A glutamate on one helix of a bacterial SnoaL-like domain-containing protein offers an unusual handhold: a negative charge right beside a patch of oily side chains. That protein is our target, and the binder is a 122-residue nanobody.

Target sequence: MSHAATAVRPRSTEAVLRNHLRAATVGVDAVMQDYTDRSVLITHDATYCGLPEIRRFFTALFSELPAGFFDAMKINRQEIIGEVAYILWERRPIVSRATDTFVVRNGTILFQTFTSASSD

Starting nanobody: QVQLQESGGGLVQAGGSLRLSCAKSGRFFFKHVMGWFRQAPGKEREFVAAISHSGRSTNYADSVKGRFTILRDKGMNTAYLQMNSLEPEDTAVYYCAASFTSDTSVSAYNFWGQGTQVTVSS

Predicted structure:
């Protein structure tokens, strides 16, 4: 019997999404573990490329939101198809509807879109 | 960091007018109700006026109805408090504040400015 080198398998798209949602309840450093310098985050009014810009986005987002915001996040729909994950969620009253789409490659988020709405 | 900055306070004669401004600085990702509170010496901070993000809904304390008008510029992060027919009892530090809800209690407001003094002389 010989010992062949075993390739490390990247996390699946579902595993990355699950970790990312858990990481959001922890904080900025935790969520940043799912990104690389090649990652791109697109919102309705800005694009964030690479780790420093994505960190600035999450730092600003978490500073605006009350503590425990993501603990009560409700996922209304989740779709996972190959490399693509989609969520539709709410966290009332601040977020009446939001969507994220993730393209996951090599166990990390390569592309993400995020759009949210709140009632007036 | 998200910050609120008041301006426009000062000294004014009774019956006069002042206009306060509040600018939000920094990145805001979510819509807020903008409000004004005031605190006179020895008193608790009290609600004055609030305006929804769209500008379609306003609320006023009974003591200022008809004299004060809250306004919000469209597309900008600035709210205004037009204060007319000022009385000595309006003398207070005025605070700009922002909330995720329409509740008018102090505890419902998540962001606060530093305050600006309004003094109404008789």
């Amino acid at each position: 019997m010989s010992h062949a080198a075993t390739a490390v398998r990247p996390r699946s798209t579902e595993a990355v999404l699950r970790n990312h949602l858990r990481a959001a309840t922890v904080g900025v450093d935790a969520v940043m573990q799912d990104y690389t310098d090649r990652s791109v985050l697109i919102t309705h009014d800005a694009t964030y490329c690479g780790l420093p810009e994505i960190r600035r986005f999450f730092t600003a987002l978490f500073s605006e939101l009350p503590a425990g915001f993501f603990d009560a996040m409700k996922i209304n729909r989740q779709e996972i198809i190959g490399e693509v994950a989609y969520i539709l969620w709410e966290r009332r009253p601040i977020v009446s509807r939001a969507t994220d789409t993730f393209v996951v490659r090599n166990g990390t988020i390569l592309f993400q879109t995020f759009t949210s709405a709140s009632s007036d | 960091q998200v910050q609120l900055q008041e301006s426009g306070g000062g000294l004014v004669q009774a019956g006069g007018s002042l206009r306060l401004s509040c600018a939000k600085s920094g990145r805001f990702f979510f819509k807020h109700v903008m409000g004004w509170f005031r605190q006179a010496p020895g008193k608790e901070r009290e609600f004055v006026a609030a305006i929804s993000h769209s500008g379609r809904s306003t609320n006023y304390a009974d003591s200022v109805k008809g004299r004060f008008t809250i306004l919000r510029d469209k597309g900008m992060n600035t709210a205004y408090l037009q204060m007319n027919s000022l009385e000595p009892e309006d003398t207070a530090v005025y605070y700009c504040a922002a909330s995720f809800t329409s509740d008018t209690s102090v505890s419902a407001y998540n962001f606060w400015g530093q305050g600006t003094q309004v003094t109404v002389s008789s």

Every structure and binding change here is a computer prediction, with nothing measured. Residues are numbered sequentially along each chain, without an antibody scheme.

The glutamate is target Glu64. Beside it, Phe29 and Phe30 from the nanobody's first binding loop, CDR1, cover the oily patch. CDR2 holds target Asp120, while CDR3 contributes Phe100 and Phe111. Each round makes substitutions in the parent, the best nanobody so far.

Round 1. Is Phe28Tyr with Asn110Ser harmful or helpful?

Result: Helpful, by the prediction, and both carry forward into the new parent. Binder residue 28 only grazes target Glu64 with either ring, and residue 110 in CDR3 has no lasting contact. Elsewhere, binder His32 trades packing on Glu64 for a hydrogen bond, and binder Arg27 leaves its salt bridge with target Asp45 and rests on target Ala60. The benefit may be indirect, and neither substitution can claim it alone.

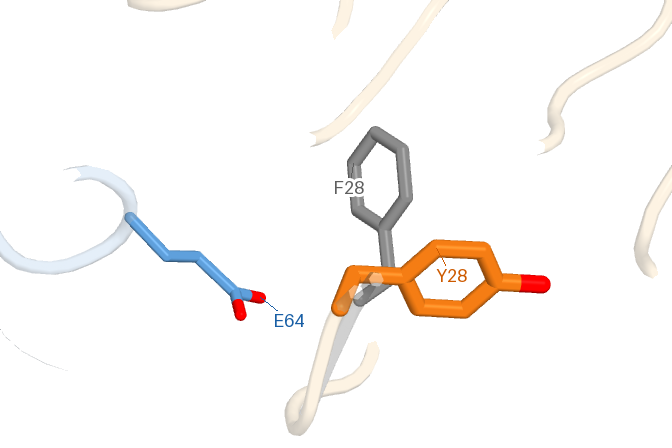
Phe28Tyr beside target Glu64, with the old side chain gray, the new one orange and the target blue. Throughout, dashed lines are the polar contacts of just the one model drawn; the text goes by what most predictions agree on, which may be fewer bonds.

Round 2. Would swapping the parent for the Lys31Leu variant improve our binder?

Result: No, it is a predicted setback. In CDR1, lysine hydrogen-bonds to the backbone of target Ser118, whereas leucine engages Glu64. Some contacts appear elsewhere, but binder His32 and His53 lose hydrogen bonds to target Glu64 and Asp120, respectively, which may outweigh the gains.

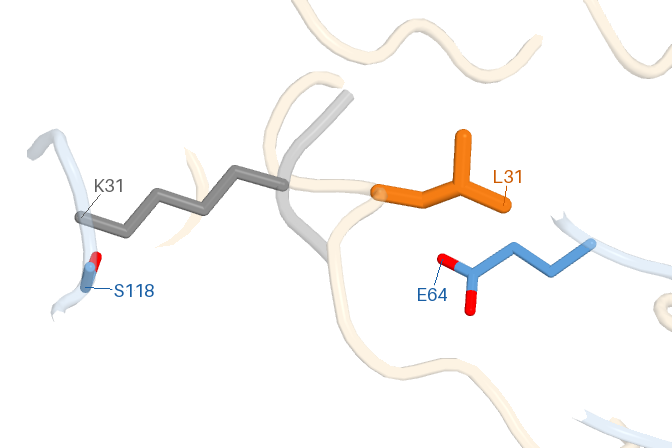
Lys31Leu with target Glu64 and Ser118.

Round 3. Is the variant with Tyr28Phe and Thr101Val going to bind the target worse?

Result: Yes, worse in the model. Binder residue 28 still just brushes target Glu64, and residue 101 in CDR3 has no steady contact either way. Binder His32 slips from hydrogen bonding back to packing on Glu64, hinting that Tyr28 supports that bond.

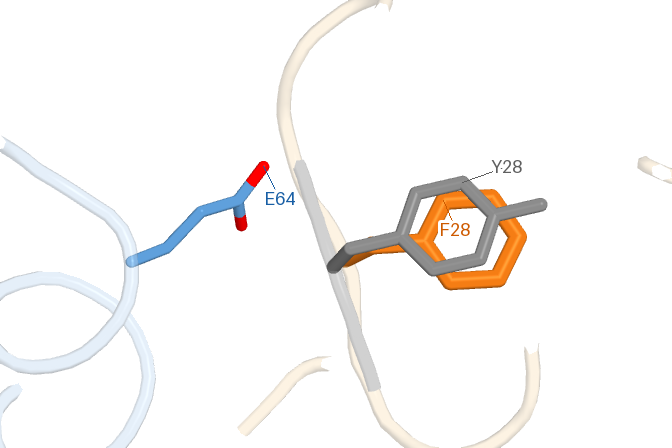
Tyr28Phe beside target Glu64.

Round 4. Assume Tyr28Val and Ser54Ile are introduced. Is binding predicted to drop?

Result: Yes, it is predicted to drop sharply. Valine, like tyrosine, hardly reaches target Glu64. In CDR2, isoleucine keeps the packing and backbone hydrogen bond with target Asp120, but lacks the hydroxyl that gives serine a second bond. Binder Phe111 also leaves Glu64. The missing hydroxyl is a plausible cause, though either substitution could contribute.

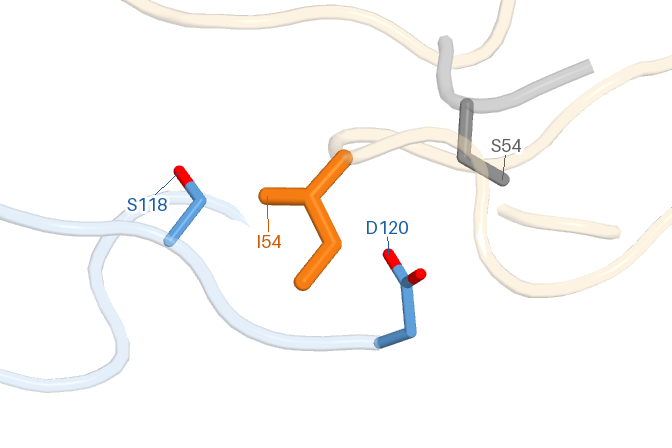
Ser54Ile with target Ser118 and Asp120.

Round 5. Does His32Tyr leave binding increased, decreased or unchanged?

Result: Decreased, as computed. The CDR1 tyrosine keeps a hydrogen bond to target Glu64 and adds packing there, while binder Arg27 loses touch with target Ala60. These contacts do not clearly explain the decline.

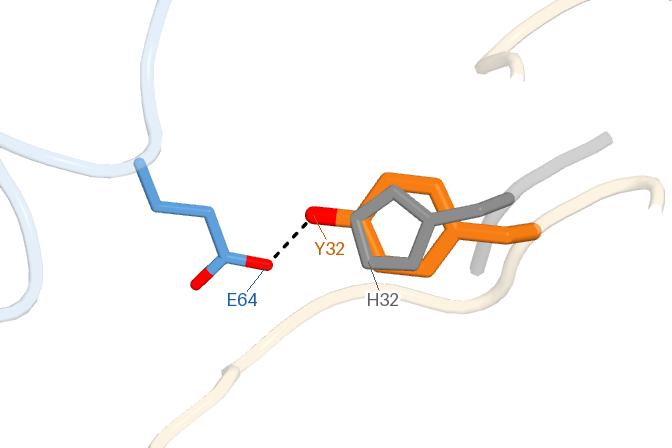
His32Tyr beside target Glu64.

Round 6. Which binds the target more strongly, the Arg27Met variant or the parent?

Result: The variant is predicted to be far stronger, and it becomes the parent. In CDR1, arginine hydrogen-bonds to target Tyr48 and lies against Tyr48 and Ala60, but its positive charge sits near target Arg56. Methionine gives up the hydrogen bond and nestles against all three. The likely gain comes from removing repulsion while keeping a long, flexible side chain.

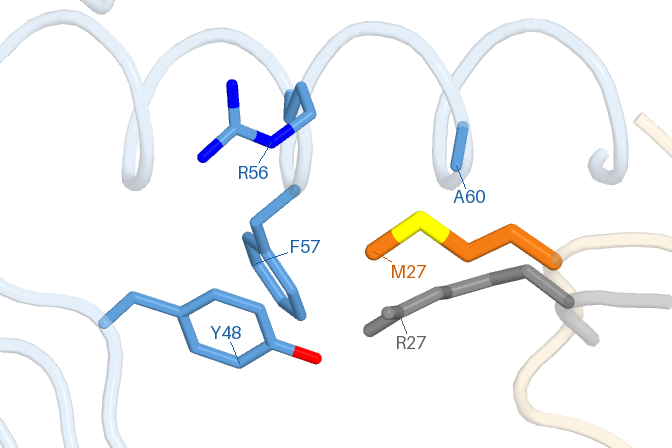
Arg27Met among target Tyr48, Arg56, Phe57 and Ala60.

Round 7. Does Phe29His with Phe111Trp harm or help?

Result: It harms predicted binding. Histidine retains phenylalanine's contacts with target Phe57, Ala60 and Leu61 and adds a hydrogen bond to the Phe57 backbone. Either ring at binder position 111 leans on target Glu64. However, binder Val2 leaves Glu64, and the binder's own Arg56 loses its salt bridge to target Asp120. A polar ring may suit the oily patch poorly, though the pairing leaves that uncertain.

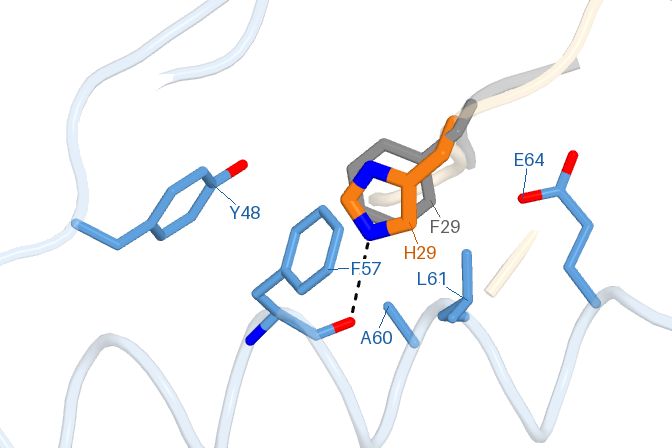
Phe29His among target Tyr48, Phe57, Ala60, Leu61 and Glu64.

Round 8. Would replacing the parent with the His32Arg variant be an improvement?

Result: No, the model shows a large setback. Arginine replaces histidine's hydrogen bond to target Glu64 with a salt bridge and packing. Yet binder Val2 loses Glu64, and binder His53 and Arg56 lose their bonds to target Asp120. Taken with His32Tyr, this suggests that larger side chains here disturb other contacts.

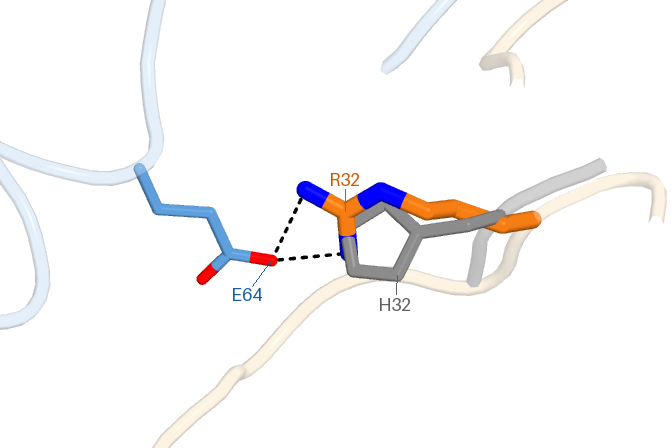
His32Arg beside target Glu64.

Round 9. Will the variant with Phe30His and Ser52Ala bind worse?

Result: Yes, it is expected to bind far worse. The parent's Phe30 sits against target Leu61, Glu64, Leu65, Ile94 and Val95, and its Ser52 hydrogen-bonds to target Asp120. The variant cannot be placed reliably, so its contacts are unknown. Adding polarity to that greasy cluster and removing the serine hydroxyl could both be costly.

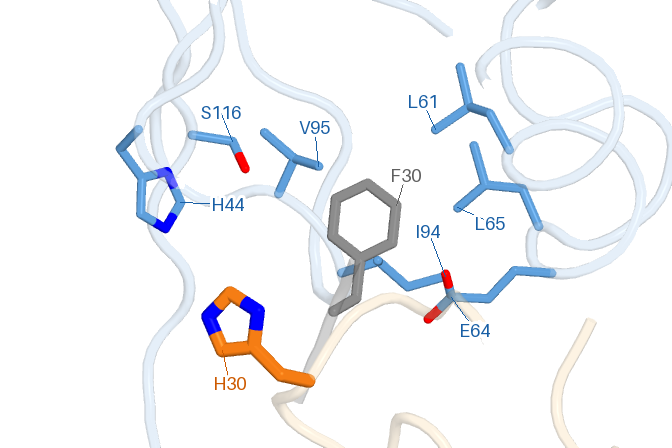
Phe30His laid onto the parent's pose, with target residues including Leu61, Glu64, Leu65, Ile94 and Val95.

Round 10. Suppose Met27Arg and Tyr28Phe go in together. Is binding predicted to fall?

Result: Yes, a steep fall is predicted. Arginine forms a salt bridge with target Asp45 but forfeits methionine's packing on target Tyr48, Arg56 and Ala60. Binder Tyr28 rests against target Glu64 in this parent, whereas phenylalanine only skims it, and binder His32 again loses its hydrogen bond. Both reversals probably matter.

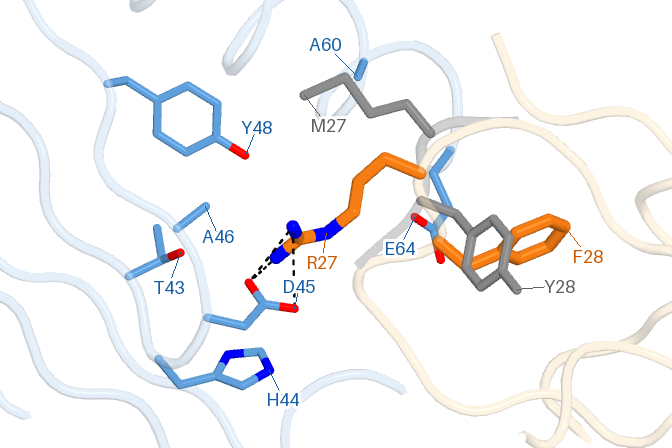
Met27Arg and Tyr28Phe with target residues including Asp45, Tyr48, Ala60 and Glu64.

Round 11. With Met27Arg and Phe29Arg, is binding increased, decreased or unchanged?

Result: Greatly decreased, in the prediction. The parent's two nonpolar side chains cover target Tyr48 and the helix face around Ala60. No trustworthy pose emerges for the variant, but two positive charges seem ill suited to a largely oily surface bordered by target Arg56.

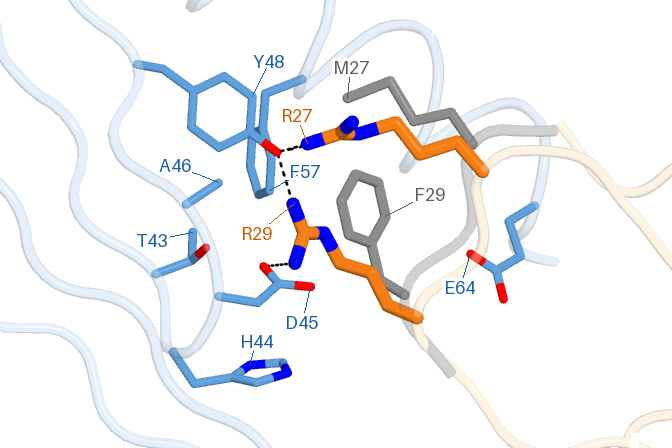
Phe29Arg and Met27Arg with target residues including Asp45, Tyr48, Phe57 and Glu64.

Round 12. Ranking Ser52Thr plus Phe100Met against the parent, which binds more strongly?

Result: The parent, according to the model. Threonine loses serine's hydrogen bond to target Asp120 despite having a hydroxyl. Methionine keeps phenylalanine's contacts with target Glu64 and Ile94 but misses Pro66. Either loss could explain the decline.

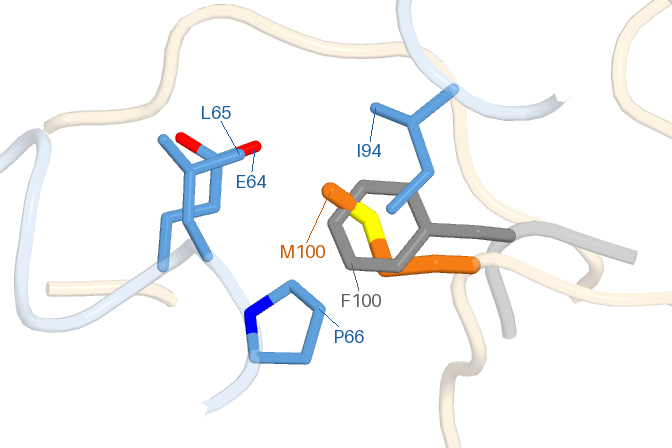
Phe100Met with target Glu64, Leu65, Pro66 and Ile94.

Round 13. Is Lys31Arg with Phe111Trp harmful or helpful?

Result: Neither, apparently, as predicted binding is about level, and the parent stays. Arginine hydrogen-bonds to the backbone of target Ser118, which lysine scarcely reaches in this parent. Tryptophan lies against target Glu64 as phenylalanine does, while binder Val2 loses that contact. This tolerance points toward Phe29His as the trouble in round 7.

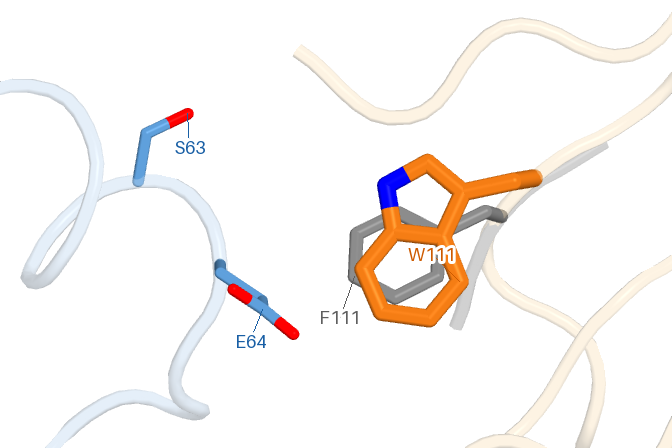
Phe111Trp beside target Ser63 and Glu64.

Round 14. Would trading the parent for the Phe100Tyr variant improve our binder?

Result: No, it is a major predicted setback. Tyrosine gains a hydrogen bond to target Glu64 and still touches Ile94, but loses Pro66. Binder His53 also loses its backbone bond to target Asp120. Both replacements tried at position 100 give up the proline, suggesting that this ring-to-ring packing matters.

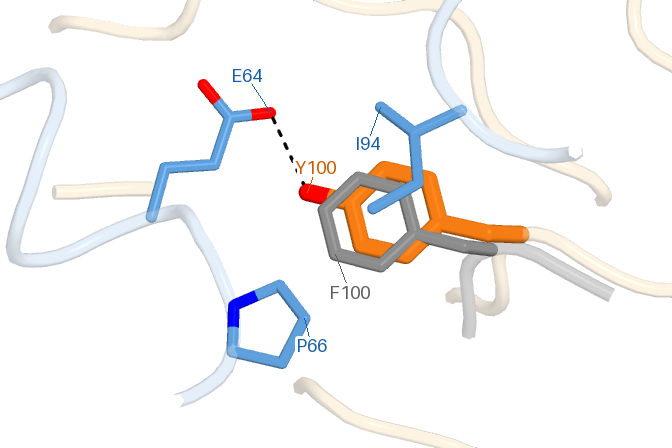
Phe100Tyr with target Glu64, Pro66 and Ile94.

Round 15. If Phe29Pro is introduced, is binding predicted to drop?

Result: Yes, the predicted drop is large, and the variant's position on the target is uncertain. Phenylalanine covers target Phe57, Ala60 and Leu61 while its backbone hydrogen-bonds to Glu64. Proline has neither an aromatic ring nor a backbone NH, so it may undo both roles.

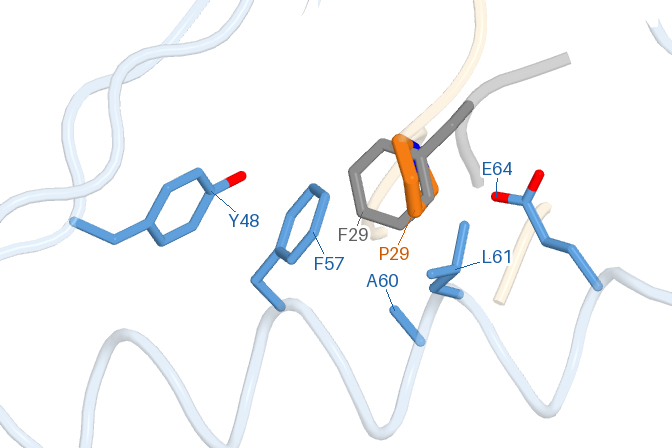
Phe29Pro with target Tyr48, Phe57, Ala60, Leu61 and Glu64.

The best design overall comes from round 6. It carries Arg27Met, Phe28Tyr and Asn110Ser, has a confidently modelled interface, and is predicted to bind far better than the start.

Final nanobody: QVQLQESGGGLVQAGGSLRLSCAKSGMYFFKHVMGWFRQAPGKEREFVAAISHSGRSTNYADSVKGRFTILRDKGMNTAYLQMNSLEPEDTAVYYCAASFTSDTSVSAYSFWGQGTQVTVSS

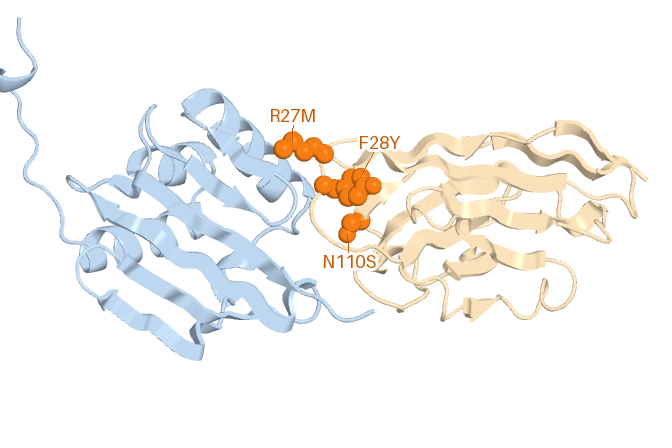
The final complex, with the target pale blue, the binder pale orange and the side chains changed by Arg27Met, Phe28Tyr and Asn110Ser as orange spheres.

For this target, the predictions favor a nonpolar CDR1 face: uncharged Met27 beside target Arg56, with Phe29 and Phe30 over the oily patch. Around target Glu64, they favor a compact hydrogen-bonding His32, probably helped by Tyr28, and an unadorned Phe100 ring that also reaches target Pro66. At target Asp120, they appear to prefer small hydroxyls at binder positions 52 and 54, backed by the His53 backbone and the binder's Arg56. Binder positions 31 and 111 tolerate a conservative pair of swaps.

The predictions disfavor positive charge at binder position 27, leucine at 31, bulk at 32, proline at 29 and, probably, polar side chains at 29 or 30. They also caution against chasing an extra hydrogen bond or salt bridge to Glu64 at the expense of contacts already in place.